How can a small protein grip a surface that mixes greasy patches, polar side chains and exposed backbone? Each calls for different chemistry, and a polar group buried without a partner carries a cost. This site, formed by helices and strand residues, belongs to an IS200/IS605 family transposase from Bacteroidota, and the binder is a 63-residue miniprotein.

Target sequence: MANTYTSLVVQTVFAVKYRSSMLDKAWRQELFGVIGNLINETDCKTYIVNGVSDHVHCLFGFKPVHCLSDVMQSVKSKSSKWLNETSYLQTRFEWQNGFSAFSYSHGQVEKVYRYIKNQEAHHQSQTFINEYRYMLQKYKVEYDQNYLFHPPLEDIQV

Starting binder: SDFDRAMKIIAEAFEIAGSPNVQLAGSDEKGVPIIVIFDASDETKKKVKEFAKKEGAKLIIAN

Predicted structure:
């Protein structure tokens, strides 16, 4: 990794299992801070974590040595463990399997930051599924509409 | 800009807390930045709290 110079910025998005509205306004910002710290512990650089009751957006820089799937698996696993060890919820918490990711040039970072910052206002008039579909279409990511947030058959094995 | 200000706030909070124990966690409905701190000594929490107040940021203390 010596002599490797990069600017690699991604937004990742992931949801509560079954898109349940479990992230209570009273404590969700604490969870978002924990998620951001967990990203930093993987030697990435978090710009912002935000979301609403049923999903999370992360904006962070990463390095070529990182496997994005491994970073997200670690973050989701440890954040769900953290939340389940609190008394905030009466039932066991799980994230939906999988995530989406969208990369950005350095010049786009501020606009994406503002989009993520304003998630509460955005979702007063937009559902998560509509936002997610729009992003997938905008970034030309192919997807099966029947499998966006339902577990695919392979998720049963995990 | 709000972005530049938020990045300066978190960078200074990192210096105080000795990263990674502090993170920007969005903002409130008025656009006020929210900082979360965890696993920090009482001295560090006090310093970050005074810093957050000075900068007009909200602080959440996690366990």

Every structure and every change in binding described here comes from a computational model assessing predicted interfaces, and none is measured. Each trial alters the running best, which is at first the starting binder.

## Trial 1

Problem: What happens with F to I at position 3, in the binder's first helix?

Solution: Computed binding goes down. F3 rests against the target's Y47, V109, E110 and Y113, whereas the variant has no reliable placement. A smaller, branched side chain probably covers this partly aromatic patch less well.

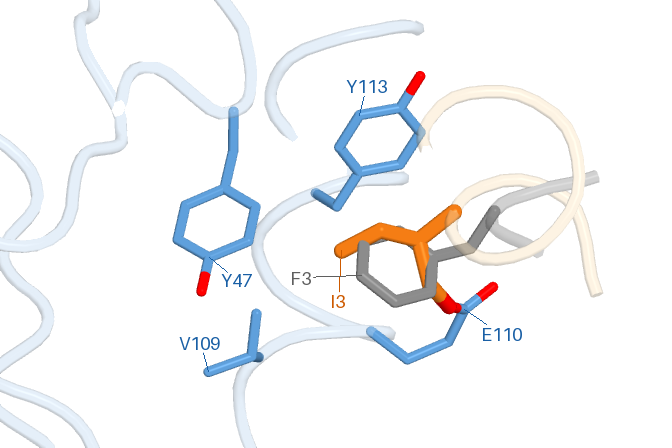
F to I at position 3 beside target Y47, V109, E110 and Y113, with the old side chain gray, the new one orange and target residues blue. Only one of the repeated predictions is pictured each time, with dashes for its possible hydrogen bonds; the text counts only contacts that most of the models share.

## Trial 2

Problem: How do Q to H at position 23, F to Y at 38 and I to V at 60 fare, one on each binder strand?

Solution: The variant is less likely to bind, by the model. In the running best, Q23 hydrogen-bonds to target N40, F38 covers target G33, V34 and N37, and I60 meets target Q29 and E30. The new complex is too uncertain to show which replacement matters.

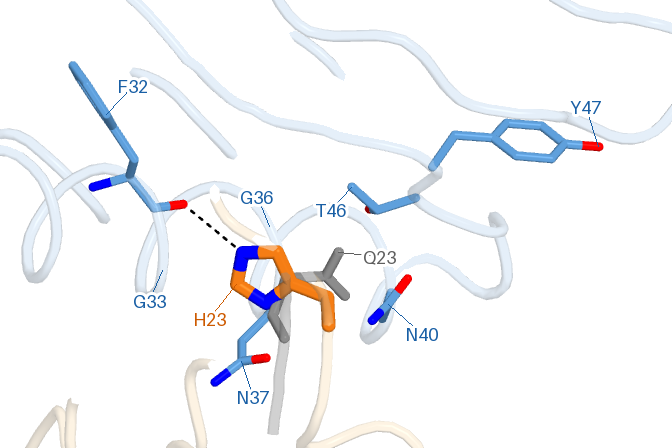
Q to H at position 23 near target G33, G36, N37 and N40.

## Trial 3

Problem: What follows from Q to N at position 23, G to F at 26 and N to D at the terminal position 63?

Solution: The set is predicted to be deleterious, and the model cannot dock it convincingly. Binder G26 normally pairs its backbone with target V49, where a ring might not fit. The shorter N23, or the added charge near target E30, could also contribute.

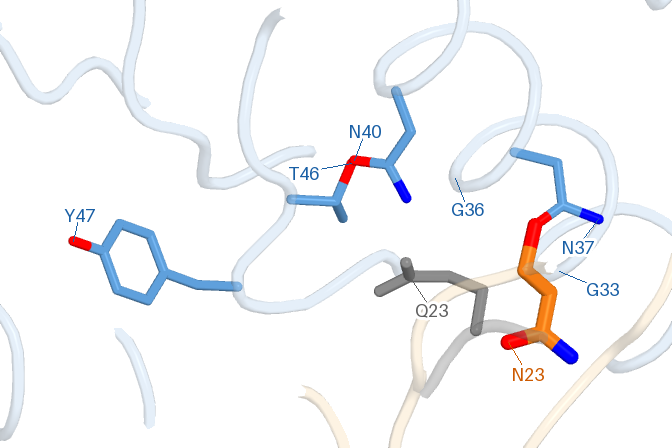
Q to N at position 23 near target G33, G36, N37 and N40.

## Trial 4

Problem: What does N to T at position 21, in a binder loop, do?

Solution: It is predicted to be neutral and is not kept. Both small polar residues only graze target N37, so little appears to be at stake.

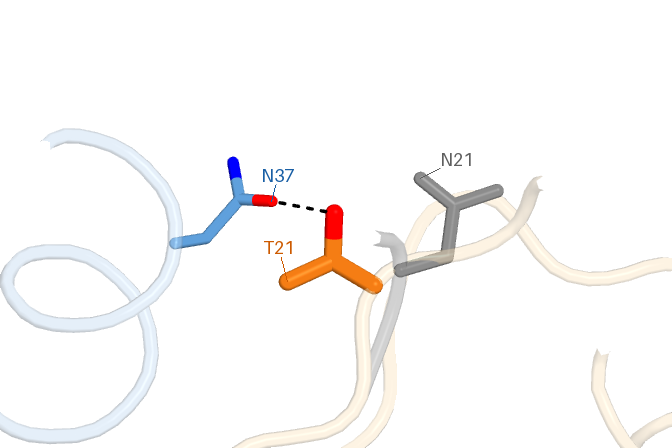
N to T at position 21 beside target N37.

## Trial 5

Problem: How does Q to S at position 23, on the first strand, affect the design?

Solution: Computed binding goes up sharply, making this the running best. Q23 lies over target G33, G36 and T46 and hydrogen-bonds to N40. S23 stays against G36 but hydrogen-bonds to the G33 backbone and to N37. Binder V22 and L24 gain backbone hydrogen bonds to target N40 and V49, respectively. The short side chain probably lets the strand settle closer to a helix face left flat by its glycines.

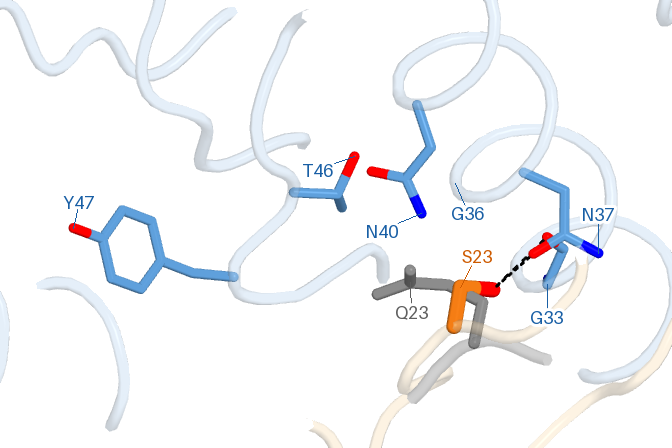
Q to S at position 23 with target G33, G36, N37 and N40.

## Trial 6

Problem: What comes of the strand replacements S to T at position 23, A to G at 25 and I to V at 61?

Solution: The design is far less likely to bind, by the model, and has no dependable pose. Threonine's extra methyl may crowd target G33 and G36, while glycine removes the side chain touching target F32. Binder I61 only skims the target. None of these effects is isolated.

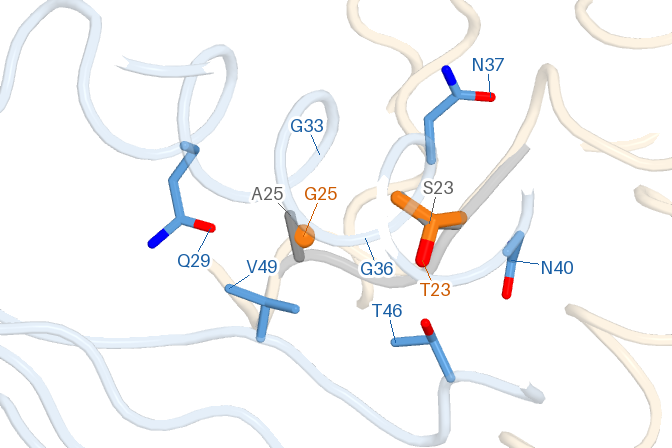
S to T at position 23 and A to G at 25 near target Q29, G33, G36 and N37.

## Trial 7

Problem: What is the effect of S to L at position 23, L to K at 24 and I to V at 60?

Solution: Together they are predicted to be strongly deleterious, leaving the binder's placement unresolved. Leucine lacks the hydroxyl of S23, and lysine brings charge where L24 nestles against target I48 and Y113. Either could be costly, as could shortening I60.

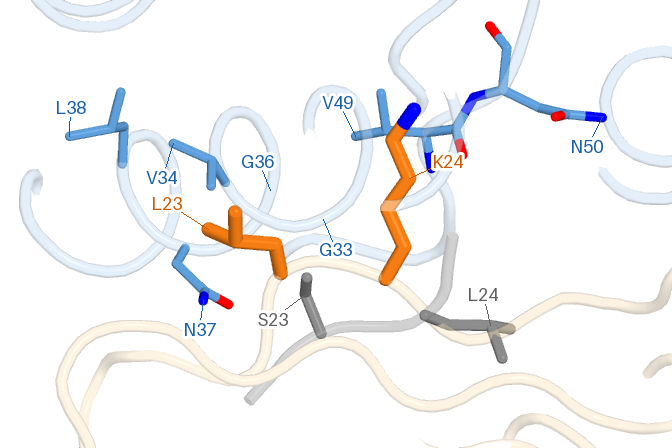
S to L at position 23 and L to K at 24, overlaid on the earlier pose near target G33, G36, N37 and V49.

## Trial 8

Problem: How does the binder respond to F to P at position 38, on its second strand?

Solution: It is more likely to bind, by the model, and becomes the running best. F38 leans on target V34, N37 and W82, while proline just brushes N37. Binder N21, however, gains a hydrogen bond to target E41, and F3 regains contact with target Y47, lost in trial 5. Removing the ring may let the interface reseat, though the local contacts alone do not explain the gain.

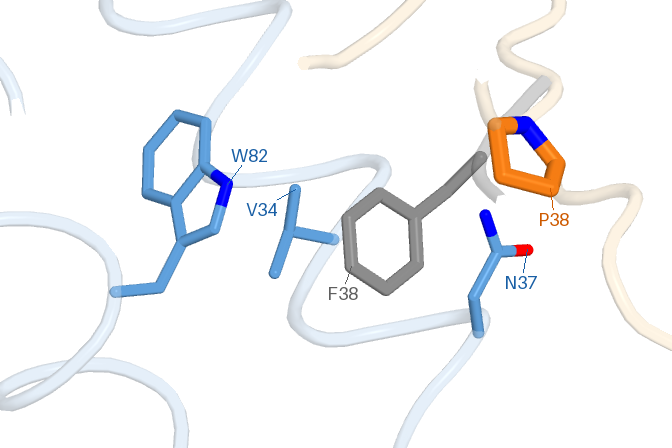
F to P at position 38 near target V34, N37 and W82.

## Trial 9

Problem: What about F to V at position 3?

Solution: Computed binding goes down steeply. V3 touches the same target residues as F3 and adds a backbone hydrogen bond to E110, but binder L24 loses its hold on target I48 and Y113. The large ring may help position the neighbouring strand.

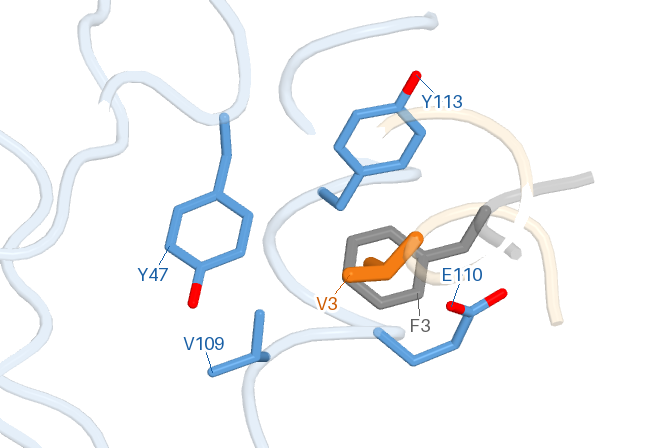
F to V at position 3 with target Y47, V109, E110 and Y113.

## Trial 10

Problem: How do F to I at position 3, P to N at loop position 20 and S to V at 27 act together?

Solution: The model finds the variant much less likely to bind. I3 keeps the partners of F3, and V27 still meets target K117, but the backbone hydrogen bond from P20 to target N40 disappears. Trial 1 makes isoleucine a suspect, although a looser loop may share the blame.

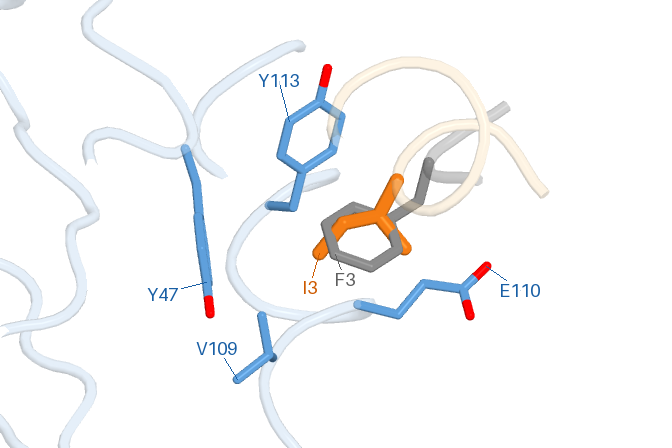
F to I at position 3 against target Y47, V109, E110 and Y113.

## Trial 11

Problem: What results from S to A at position 23, V to L at 36 and I to Q at 60?

Solution: The combination is predicted to be highly deleterious and yields no trustworthy complex. Alanine lacks serine's hydrogen-bonding group, leucine adds bulk facing target G33, and glutamine alters the surface meeting target Q29 and E30. Their separate costs are unknown.

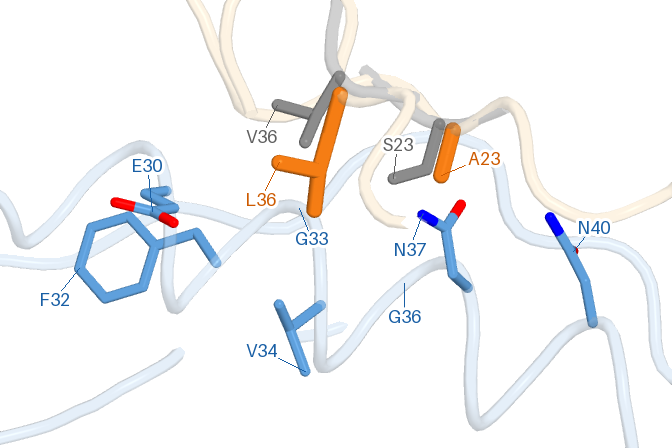
S to A at position 23 and V to L at 36, overlaid on the earlier pose near target G33, G36 and N37.

## Trial 12

Problem: What does L to M at position 24, on the first strand, change?

Solution: Computed binding goes down a long way. M24 preserves backbone pairing with target V49 and contact with I48, but loses Y113. A new salt bridge between binder E29 and target K25 does not compensate. Leucine's branched shape seems to matter beyond its greasiness.

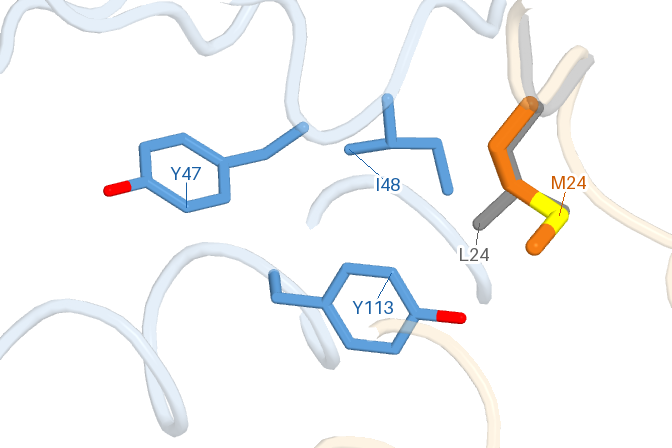
L to M at position 24 with target Y47, I48 and Y113.

## Trial 13

Problem: How does A to L at position 25, one step along that strand, fare?

Solution: This replacement is predicted to be severely deleterious. A25 sits against target Q29 and F32, and with leucine the model finds no convincing arrangement. The space probably holds little more than a methyl group.

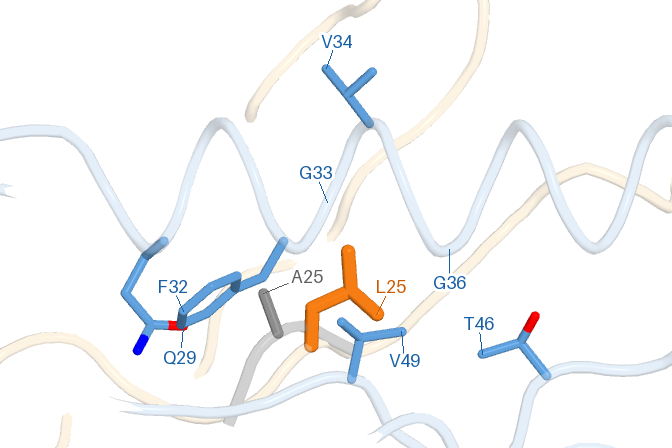
A to L at position 25 near target Q29, F32, G33 and V49.

## Trial 14

Problem: What happens with G to A at position 26?

Solution: The binder is far less likely to bind, by the model. A26 touches target N50, but the backbone bonds from binder positions 24 and 26 to target V49 vanish, along with the L24 contacts to target I48 and Y113. Even a methyl apparently pushes the strands apart, consistent with trial 3.

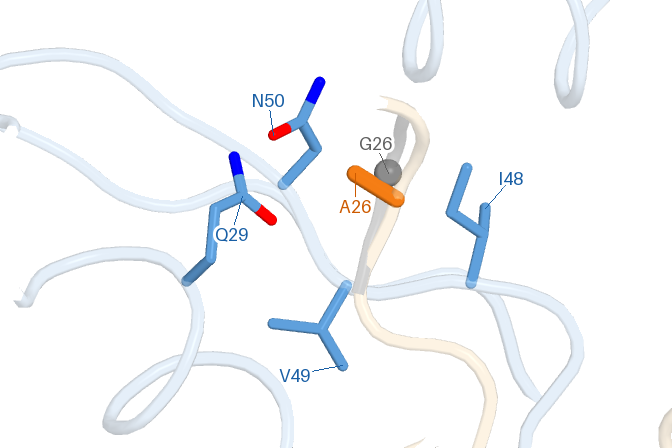
G to A at position 26 beside target I48, V49 and N50.

## Trial 15

Problem: What follows from A to V at position 6 in the first helix, with A to Y at 62 and N to S at 63 near the chain's end?

Solution: Computed binding goes up, and all three enter the running best. A62 reaches only target E30, whereas Y62 also covers V34 and W82 and hydrogen-bonds to N37, reclaiming surface that binder F38 once touched. V6 makes only slight contact with target Y113, and S63 gives up a backbone bond to target E30. Tyrosine is the likeliest contributor, but it is not tested alone.

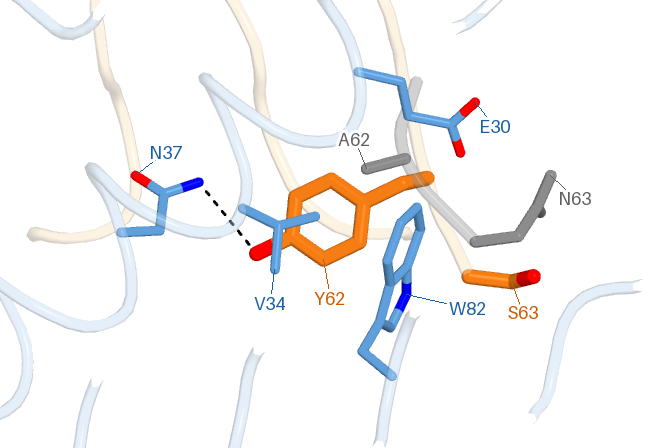
A to Y at position 62 and N to S at 63 with target E30, V34, N37 and W82.

## Trial 16

Problem: What is the effect of V to T at position 36, on the second strand?

Solution: It is predicted to be deleterious and is dropped. T36 still lies against target G33 but loses the backbone hydrogen bond to N37, which instead bonds to the backbone of binder N21. Since the shapes are similar, an unpartnered hydroxyl may explain the cost.

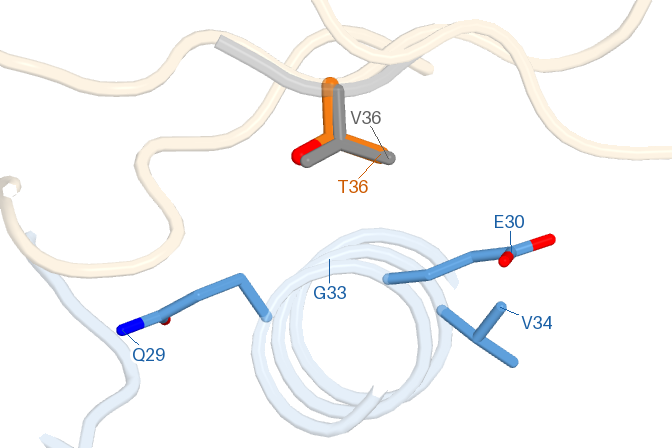
V to T at position 36 near target Q29, E30, G33 and V34.

## What the target wants

The best design is that of trial 15, carrying V6, S23, P38, Y62 and S63. Its interface is confidently modelled, and it is predicted to be far more likely to bind than the start.

Final binder: SDFDRVMKIIAEAFEIAGSPNVSLAGSDEKGVPIIVIPDASDETKKKVKEFAKKEGAKLIIYS

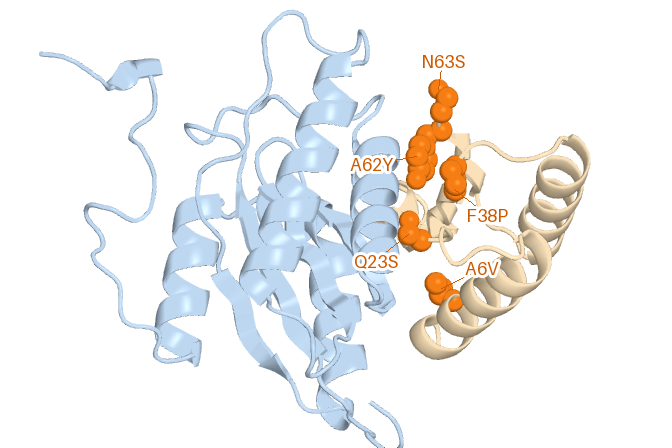
The final complex, with the target pale blue, the binder pale orange and side chains that differ from the start as orange spheres.

The predictions favor a binder strand lying tightly between the target's G33–N37 helix face and its V49 backbone. They prefer a small hydrogen-bonding serine at binder position 23, leucine at 24 against target I48 and Y113, alanine at 25 against target F32, and glycine at 26 for backbone pairing.

Around this strand, they favor an aromatic ring at binder position 3 against target Y47 and Y113, nonpolar valine at 36, and proline over phenylalanine at 38. Tyrosine at 62 appears to suit target V34, N37 and W82, though its support comes from a combined trial. The modelled results argue against added bulk at binder positions 25 and 26, a return to glutamine at 23, methionine at 24, smaller branched residues at 3 and a hydroxyl at 36.